# Nanobody design against a Bacteroidales thioredoxin family protein

The target is a thioredoxin family protein from Bacteroidales: MTDRMEQSEKNVVEDSLSELYDYNTNKKSYEYTFLEFGSVGCHSCRQMEDVMETIKQEYGSRVNVVFINISLKKNRDFVDYFGIATIPTQVLLDKNGKEFFRHSGFLSAEDLSKHFVER

The starting nanobody, numbered sequentially: QVQLQESGGGLVQAGGSLRLSCAASGSTFGILSMDWDRQAPGKQRELVATITNDGITEYADSVKGRFTISRDNAKNTVYLQMNSLKPEDTAVYYCNAWNVDDSGRLGDYWGQGTQVTVSS

Here is the predicted structure of the unmutated complex.
Amino acid sequence: MTDRMEQSEKNVVEDSLSELYDYNTNKKSYEYTFLEFGSVGCHSCRQMEDVMETIKQEYGSRVNVVFINISLKKNRDFVDYFGIATIPTQVLLDKNGKEFFRHSGFLSAEDLSKHFVER
Amino acid sequence: QVQLQESGGGLVQAGGSLRLSCAASGSTFGILSMDWDRQAPGKQRELVATITNDGITEYADSVKGRFTISRDNAKNTVYLQMNSLKPEDTAVYYCNAWNVDDSGRLGDYWGQGTQVTVSS
């Protein structure tokens, strides 16, 4: 229940996140960032590989598709920051880095795409 | 559920070597990484070394070049080879496993620890 993440640790995660969504940092004009939390050894996470590729192909200039491999110790802070309890988990961020959707388990490209505003 | 059993601790002279083992049993197919942590009297527990299920390793700066973590996947066992031991390496060494179960739930499992004492 108690947030175990220190403010200095949160600041480091938030700086890393800005590199993913913030134009002033990465010089990309992404509308969304799609974080996929998973592991290469996780069977249901492998089912998401085709979904991630489909989203990259359909939305590559609008959506930054990012795989967060939680087996790596450096990514444990992302797991803690977002409160990830299961994998695979999808987290969607808007262009300001604010989370607006998450889902645990398999999520099809069709269902995931419903969260991206058509233009 | 994962059970971890450490072994290999003991008393050793400074400059000596020890090899710790951590055998994992139970639902071990979901292990994502295994760590060695240590806790000296009066100090906070600290990460010593980590190895992922696909072999990526990391070390604390204080042990780089002296300690090596390795894994025998056939035995579900992780080792810590500790060379050039110093009195400041004296601690209880704990094995830790980061795991995902069949439902995708993440879990963190610890052994009971093994004492390493390095005399000058």
């Amino acid at each position: 229940m108690t947030d175990r993440m220190e403010q200095s640790e949160k600041n480091v995660v938030e700086d890393s996140l800005s590199e993913l969504y913030d134009y002033n940092t990465n010089k990309k004009s992404y509308e969304y960032t799609f974080l996929e939390f998973g592991s290469v050894g996780c069977h249901s996470c492998r089912q998401m590989e085709d979904v991630m590729e489909t989203i990259k192909q359909e939305y590559g200039s609008r959506v930054n598709v990012v795989f967060i491999n939680i087996s790596l110790k450096k990514n444990r802070d992302f797991v803690d920051y977002f409160g990830i309890a299961t994998i695979p988990t999808q987290v969607l961020l808007d262009k300001n880095g604010k989370e607006f959707f998450r889902h645990s388990g398999f999520l099809s490209a069709e269902d995931l795409s419903k969260h991206f505003v058509e233009r | 559920q994962v059970q971890l059993q450490e072994s290999g601790g003991g008393l050793v002279q400074a400059g000596g070597s020890l090899r710790l083992s951590c055998a994992a049993s139970g639902s071990t197919f979901g292990i994502l990484s295994m760590d060695w942590d240590r806790q000296a009297p009066g100090k906070q527990r600290e990460l010593v070394a980590t190895i992922t299920n696909d072999g990526i390793t990391e070390y604390a700066d204080s042990v780089k070049g002296r300690f090596t973590i390795s894994r025998d996947n056939a035995k579900n066992t992780v080792y810590l080879q500790m060379n050039s031991l110093k009195p400041e390496d004296t601690a209880v060494y704990y094995c830790n496993a980061w795991n995902v179960d069949d439902s995708g739930r993440l879990g963190d499992y610890w052994g009971q620890g093994t004492q390493v004492t390095v005399s000058s």

All structures and binding outcomes here are computer predictions, not laboratory measurements.

## Round 1: glutamine in place of Thr50, threonine in place of Leu106

Binder Thr50 (CDR2) grazes target Lys73, while Leu106 (CDR3) nestles among target Ile70, Ile84, Ala85 and Ile87, sharing a backbone hydrogen bond with Ala85. What happens when both change?

Result: Predicted affinity is far lower, and the model cannot place the binder reliably. Threonine may be too small and polar for that hydrophobic patch. The starting design remains the parent, the base for further changes.

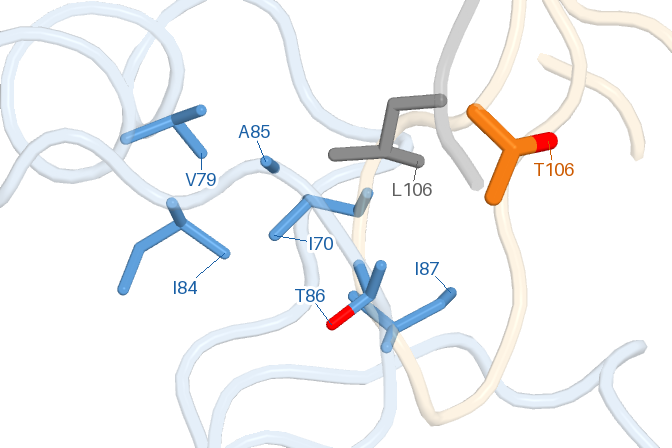
Threonine at binder position 106, overlaid on the parent's pose near target Ile70, Ile84 and Ile87, with the old side chain gray, the new orange and target residues blue. Dashes in these pictures mark polar contacts in a single prediction; the text counts only contacts that most of the models share.

## Round 2: tyrosine in place of Val100, serine in place of Leu106

Both CDR3 residues touch target Ile87. How does enlarging one and shrinking the other fare?

Result: The variant is much less likely to bind, by the model, and has no dependable pose. Losing leucine's nonpolar bulk is again a suspect, though tyrosine could contribute.

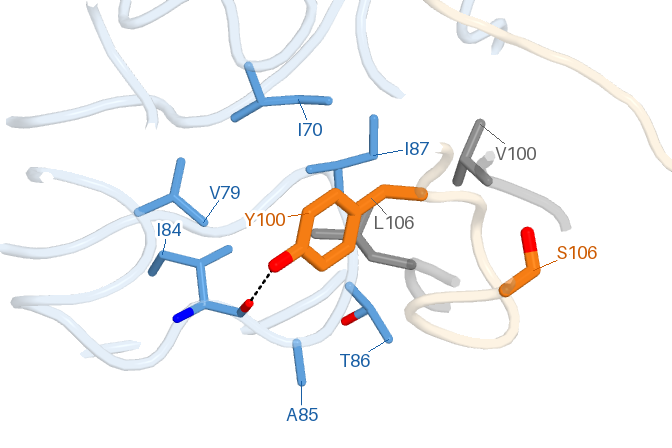
Tyrosine at 100 and serine at 106, with target Ile70, Ile84 and Ile87.

## Round 3: glutamine in place of Trp98, aspartate in place of Val100

In CDR3, Trp98 rests against target Ile70 and Arg76, and Val100 against target Ile87. What do polar side chains do here?

Result: Predicted affinity falls sharply. Both new residues only skim the target. Binder Asp54 gains contact with target Val40, but binder Leu32 leaves target Ile70 and Ser71, and Leu106 leaves target Ile84. Polar groups probably cover these isoleucines poorly.

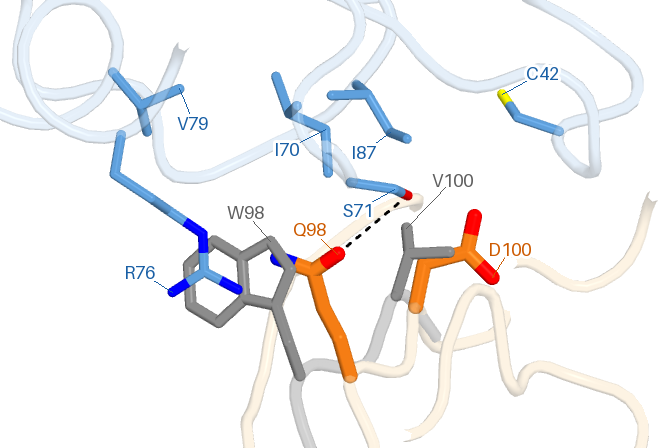
Glutamine at 98 and aspartate at 100, with target Ile70, Arg76 and Ile87.

## Round 4: serine in place of Thr52, lysine in place of Glu58, phenylalanine in place of Trp98

In CDR2, Thr52 meets target Ser71 and Glu58 brushes target Lys73, while Trp98 covers target Ile70 and Arg76. What follows from changing all three?

Result: Binding is far less likely, by the model, and no trustworthy pose emerges. The new lysine might repel target Lys73, but its effect is not isolated.

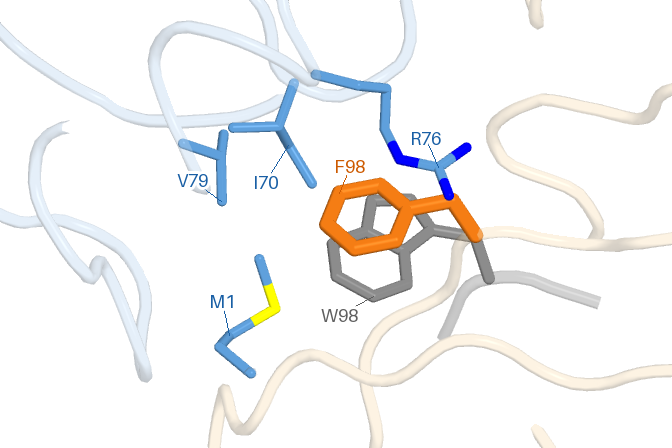
Phenylalanine at 98, with target Ile70, Arg76 and Val79.

## Round 5: aspartate in place of Asn53, glutamate in place of Asp54

These CDR2 residues lie just within reach of target Gly41 and Val40, respectively. What does adding charge to one and length to the other do?

Result: Predicted affinity is higher. Binder Asp53 hydrogen-bonds to target Ser71, and Glu54 lies against target Val40. A carboxylate accepts hydrogen bonds well and glutamate reaches farther, so either change may help. This becomes the parent.

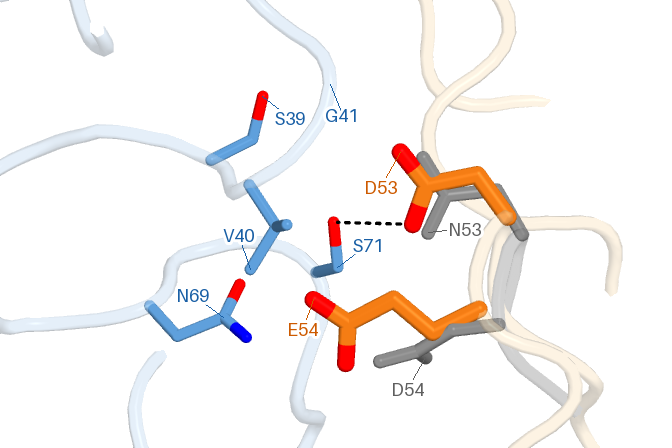
Aspartate at 53 and glutamate at 54, with target Val40, Asn69 and Ser71.

## Round 6: asparagine in place of Asp53, valine in place of Ile56, leucine in place of Gly104

Binder Asp53 bonds to target Ser71, Ile56 (CDR2) touches target Leu72, and Gly104 (CDR3) pairs backbones with target Ile87. How does this combination do?

Result: The model finds binding much less likely and offers no reliable pose. Giving up the aspartate may matter, but the three effects cannot be separated.

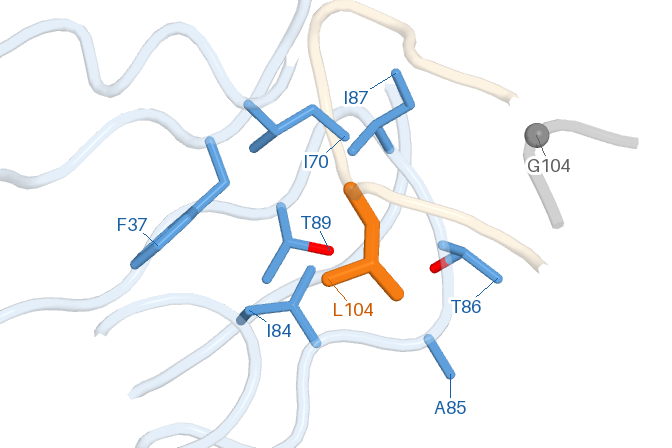
Leucine at 104, overlaid on the parent's pose near target Ala85, Thr86 and Ile87.

## Round 7: serine in place of Thr52, isoleucine in place of Thr57, phenylalanine in place of Trp98

Binder Thr52 touches target Ser71, Thr57 (CDR2) has no lasting contact, and Trp98 meets target Ile70 and Arg76. What does this trio do?

Result: The design is more likely to bind, by the model, and becomes the parent. Ser52 and Phe98 keep their predecessors' partners and Ile57 has none, so the contacts leave the gain unexplained. Round 4 shared two of these changes, which casts suspicion on its lysine, although the parent differed.

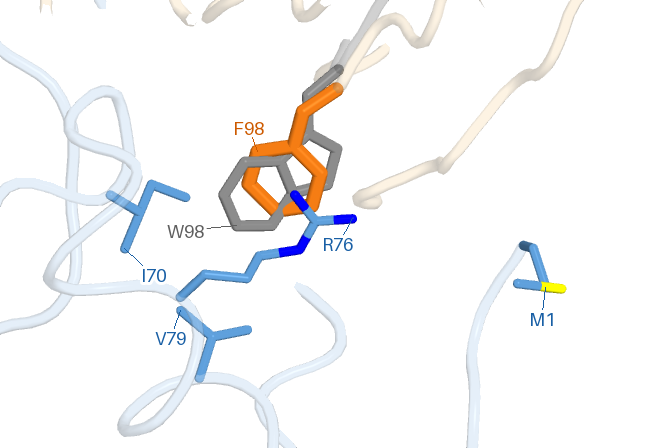
Phenylalanine at 98, beside target Ile70, Arg76 and Val79.

## Round 8: valine in place of Met34, serine in place of Asp102

Neither Met34 (CDR1) nor Asp102 (CDR3) touches the target consistently. What comes of replacing them?

Result: Predicted affinity is essentially unchanged, probably because the replacements also stay off the interface. The parent is kept.

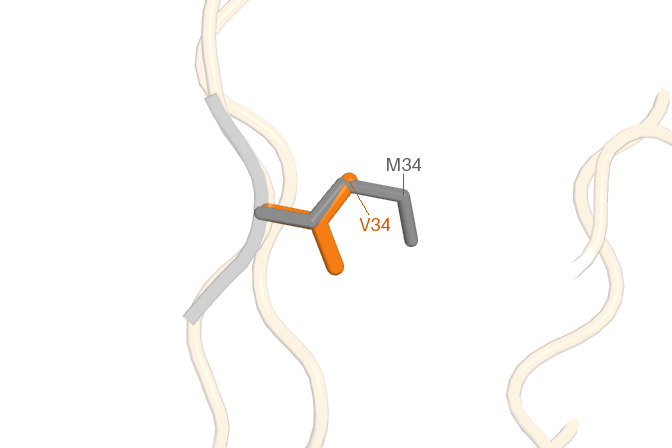
Valine at 34, with no target residue close enough to draw.

## Round 9: serine in place of Asp53, serine in place of Glu54, isoleucine in place of Val100

Binder Asp53 bonds to target Ser71, Glu54 touches target Val40 and now hydrogen-bonds to target Asn69, and Val100 meets target Ile87. How do the substitutes compare?

Result: Predicted affinity is much lower. Ile100 still meets target Ile87, but Ser53 merely grazes target Ser71 and Ser54 loses steady contact. The serines seem too short to maintain the hydrogen bonds.

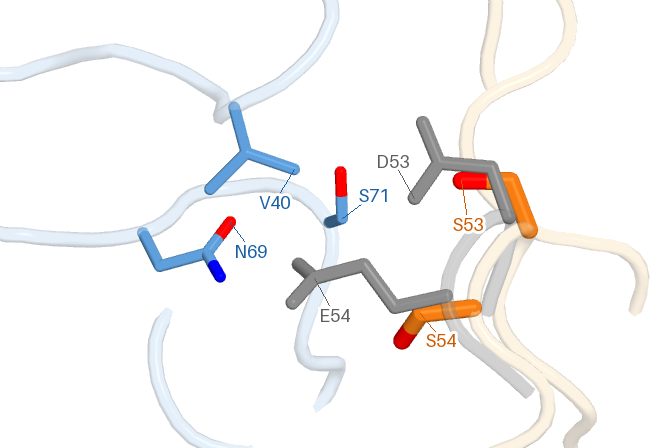
Serines at 53 and 54, with target Val40, Asn69 and Ser71.

## Round 10: isoleucine in place of Leu32, tyrosine in place of Glu54, leucine in place of Gly104

Binder Leu32 (CDR1) covers target Ile70 and Ser71, Glu54 engages target Val40 and Asn69, and Gly104 bonds to target Ile87. What happens on swapping them?

Result: By the model, binding becomes far less likely. Ile32 keeps both partners, and Leu104 keeps the backbone bond while adding side-chain contact with target Cys42 and Ile87. However, Tyr54 holds only target Val40, and binder Ser52 leaves target Ser71. The CDR2 losses may outweigh the added packing.

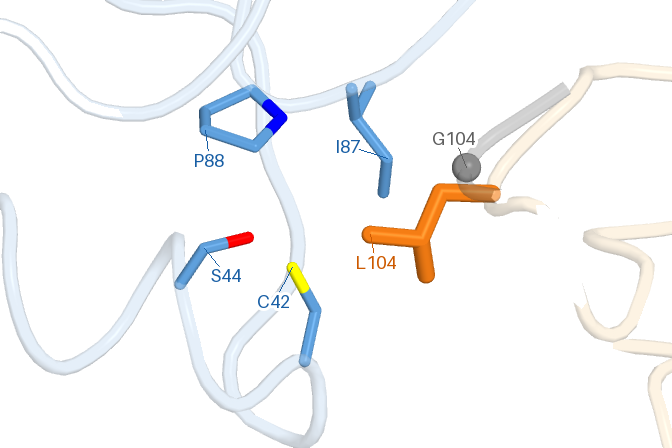
Leucine at 104, with target Cys42, Ile87 and Pro88.

## Round 11: glycine in place of Thr50, serine in place of Asp53, leucine in place of Ile56

These CDR2 residues currently engage target Lys73, Ser71 and Leu72, respectively. How does the altered loop fare?

Result: Predicted affinity is lower. Leu56 retains target Leu72, but Gly50 loses contact and Ser53 lacks the hydrogen bond. Binder Asp37 gains a salt bridge to target Lys73, Glu58 bonds to that lysine's backbone, and Asn96 bonds to target Arg76, apparently without making up the loss.

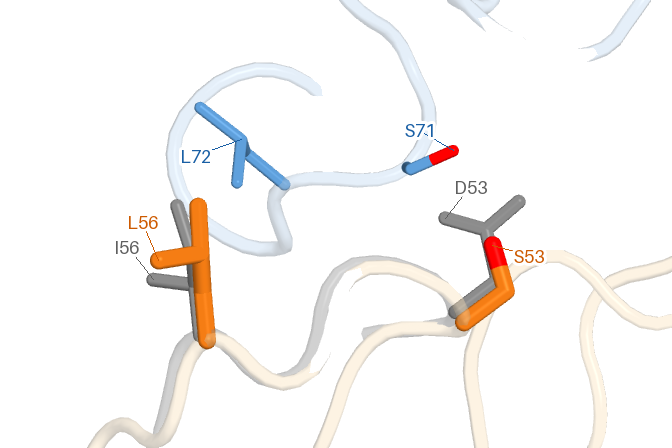
Leucine at 56 and serine at 53, with target Ser71 and Leu72.

## Round 12: serine in place of Leu32, threonine in place of Val100

Binder Leu32 lies on target Ile70 and Ser71, and Val100 on target Ile87. What is the effect of two hydroxyl side chains?

Result: Predicted affinity drops steeply. Thr100 still touches target Ile87, but Ser32 loses target Ile70, and binder Asp53 no longer bonds to target Ser71. Leucine may both cover the hydrophobic surface and help position CDR2.

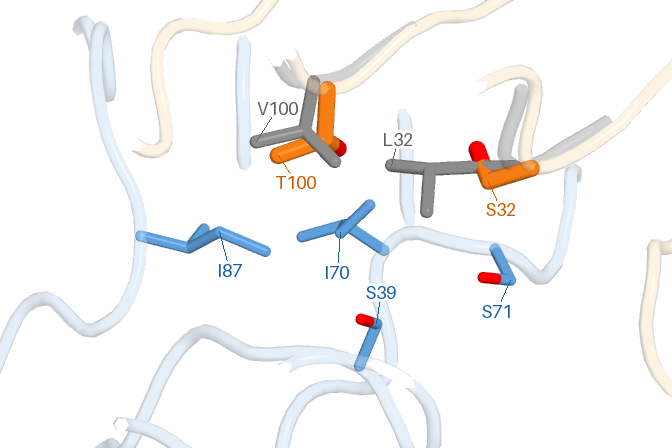
Serine at 32 and threonine at 100, with target Ile70, Ser71 and Ile87.

## Round 13: tyrosine in place of Asp35, tyrosine in place of Asp53, phenylalanine in place of Gly104

Binder Asp35 (CDR1) forms a salt bridge with target Lys73, while Asp53 and Gly104 bond to target Ser71 and Ile87, respectively. What do aromatic rings bring?

Result: This variant is far less likely to bind, by the model. Phe104 preserves the backbone bond, but Tyr35 only leans on target Lys73 and Tyr53 rests on target Gly41. Ring packing probably cannot replace the salt bridge and hydrogen bond.

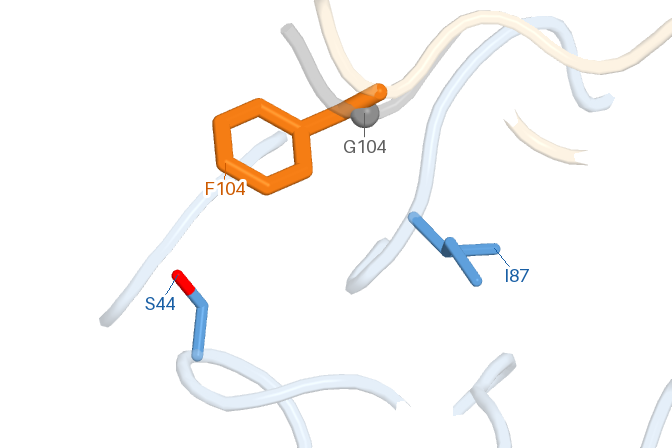
Phenylalanine at 104, with target Ser44 and Ile87.

## Round 14: isoleucine in place of Thr50, isoleucine in place of Leu106

Binder Thr50 touches target Lys73, and Leu106 fills the patch around target Ile70, Ile84 and Ile87. How does isoleucine serve at each?

Result: Predicted affinity declines. Ile50 still touches target Lys73, but binder Asp35 loses its salt bridge there. Ile106 keeps its other contacts yet misses target Ile87, while binder Leu32 picks up target Ser39. Position 106 may need leucine's shape as well as its hydrophobicity.

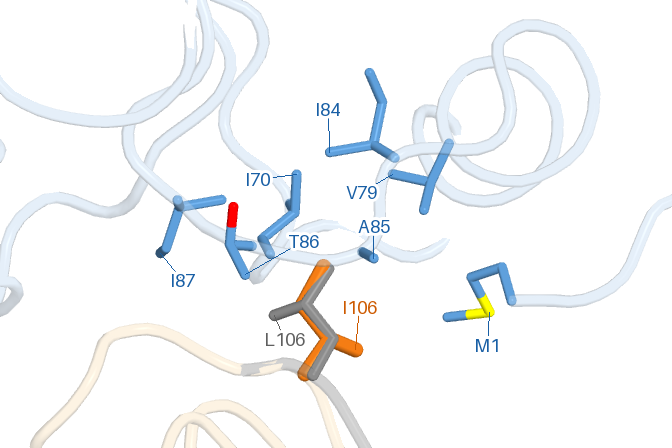
Isoleucine at 106, with target Ile70, Ile84, Ala85 and Ile87.

## Round 15: histidine in place of Glu54, glutamine in place of Phe98, alanine in place of Asp108

Binder Glu54 engages target Val40 and Asn69, Phe98 covers target Ile70 and Arg76, and Asp108 (CDR3) brushes that arginine. What do these changes yield?

Result: The model makes binding much less likely. His54 keeps target Val40 without the hydrogen bond, Gln98 and Ala108 have no steady contact, and binder Asp35 fits less closely against target Lys73. As in round 3, glutamine seems a poor substitute for a ring.

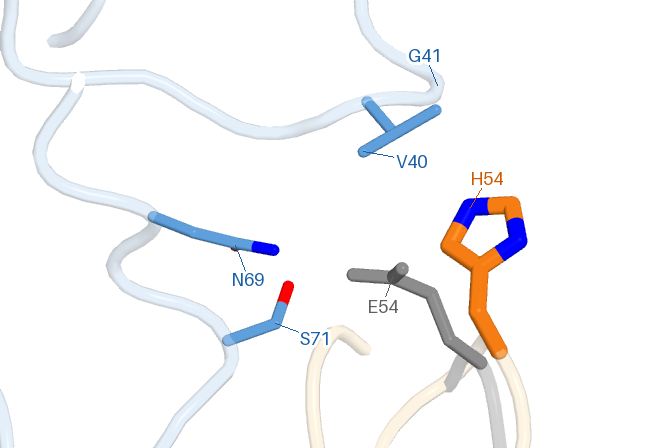
Histidine at 54, with target Val40, Asn69 and Ser71.

## Round 16: tryptophan in place of Ile56, glutamine in place of Gly104, lysine in place of Leu106

Binder Ile56 touches target Leu72, Gly104 bonds to target Ile87, and Leu106 occupies the isoleucine patch. How do larger side chains fare?

Result: Predicted affinity is far lower, with no credible pose. Burying lysine's charge among isoleucines is a plausible cause, though the other changes may contribute.

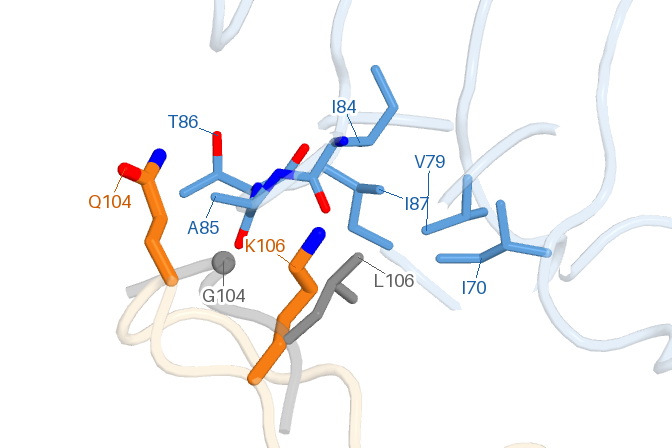
Lysine at 106 and glutamine at 104, overlaid on the parent's pose near target Ile70, Ile84 and Ile87.

## The overall best design

The round 7 design has much higher predicted affinity than the start and a confidently modelled interface. It carries Asp53 and Glu54 from round 5, plus Ser52, Ile57 and Phe98.

Its sequence is: QVQLQESGGGLVQAGGSLRLSCAASGSTFGILSMDWDRQAPGKQRELVATISDEGIIEYADSVKGRFTISRDNAKNTVYLQMNSLKPEDTAVYYCNAFNVDDSGRLGDYWGQGTQVTVSS

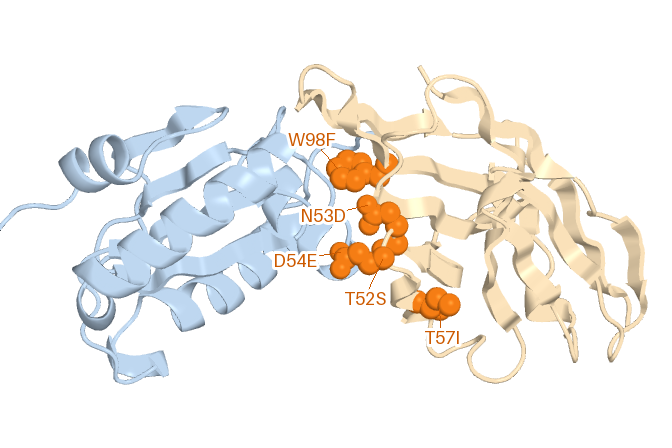
The final complex, with the target pale blue, the binder pale orange and side chains that differ from the start as orange spheres.

## What does this target want from a binder?

The predictions favor nonpolar cover for target Ile70, Ile84 and Ile87, supplied by binder Leu106, Leu32, Val100 and an aromatic ring at 98. Binder Gly104 and Leu106 add backbone hydrogen bonds to target Ile87 and Ala85, and Ile56 covers target Leu72.

They also favor three acidic binder residues: Asp35 for target Lys73, Asp53 for target Ser71, and Glu54 for target Asn69 and Val40. Binder Thr50 and framework Leu47 flank that lysine.

By the model, it is best to avoid polar residues on the hydrophobic patch, loss of those acids, and possibly positive charge near target Lys73 or bulk at binder position 104. Because every round combined changes, these preferences remain inferences.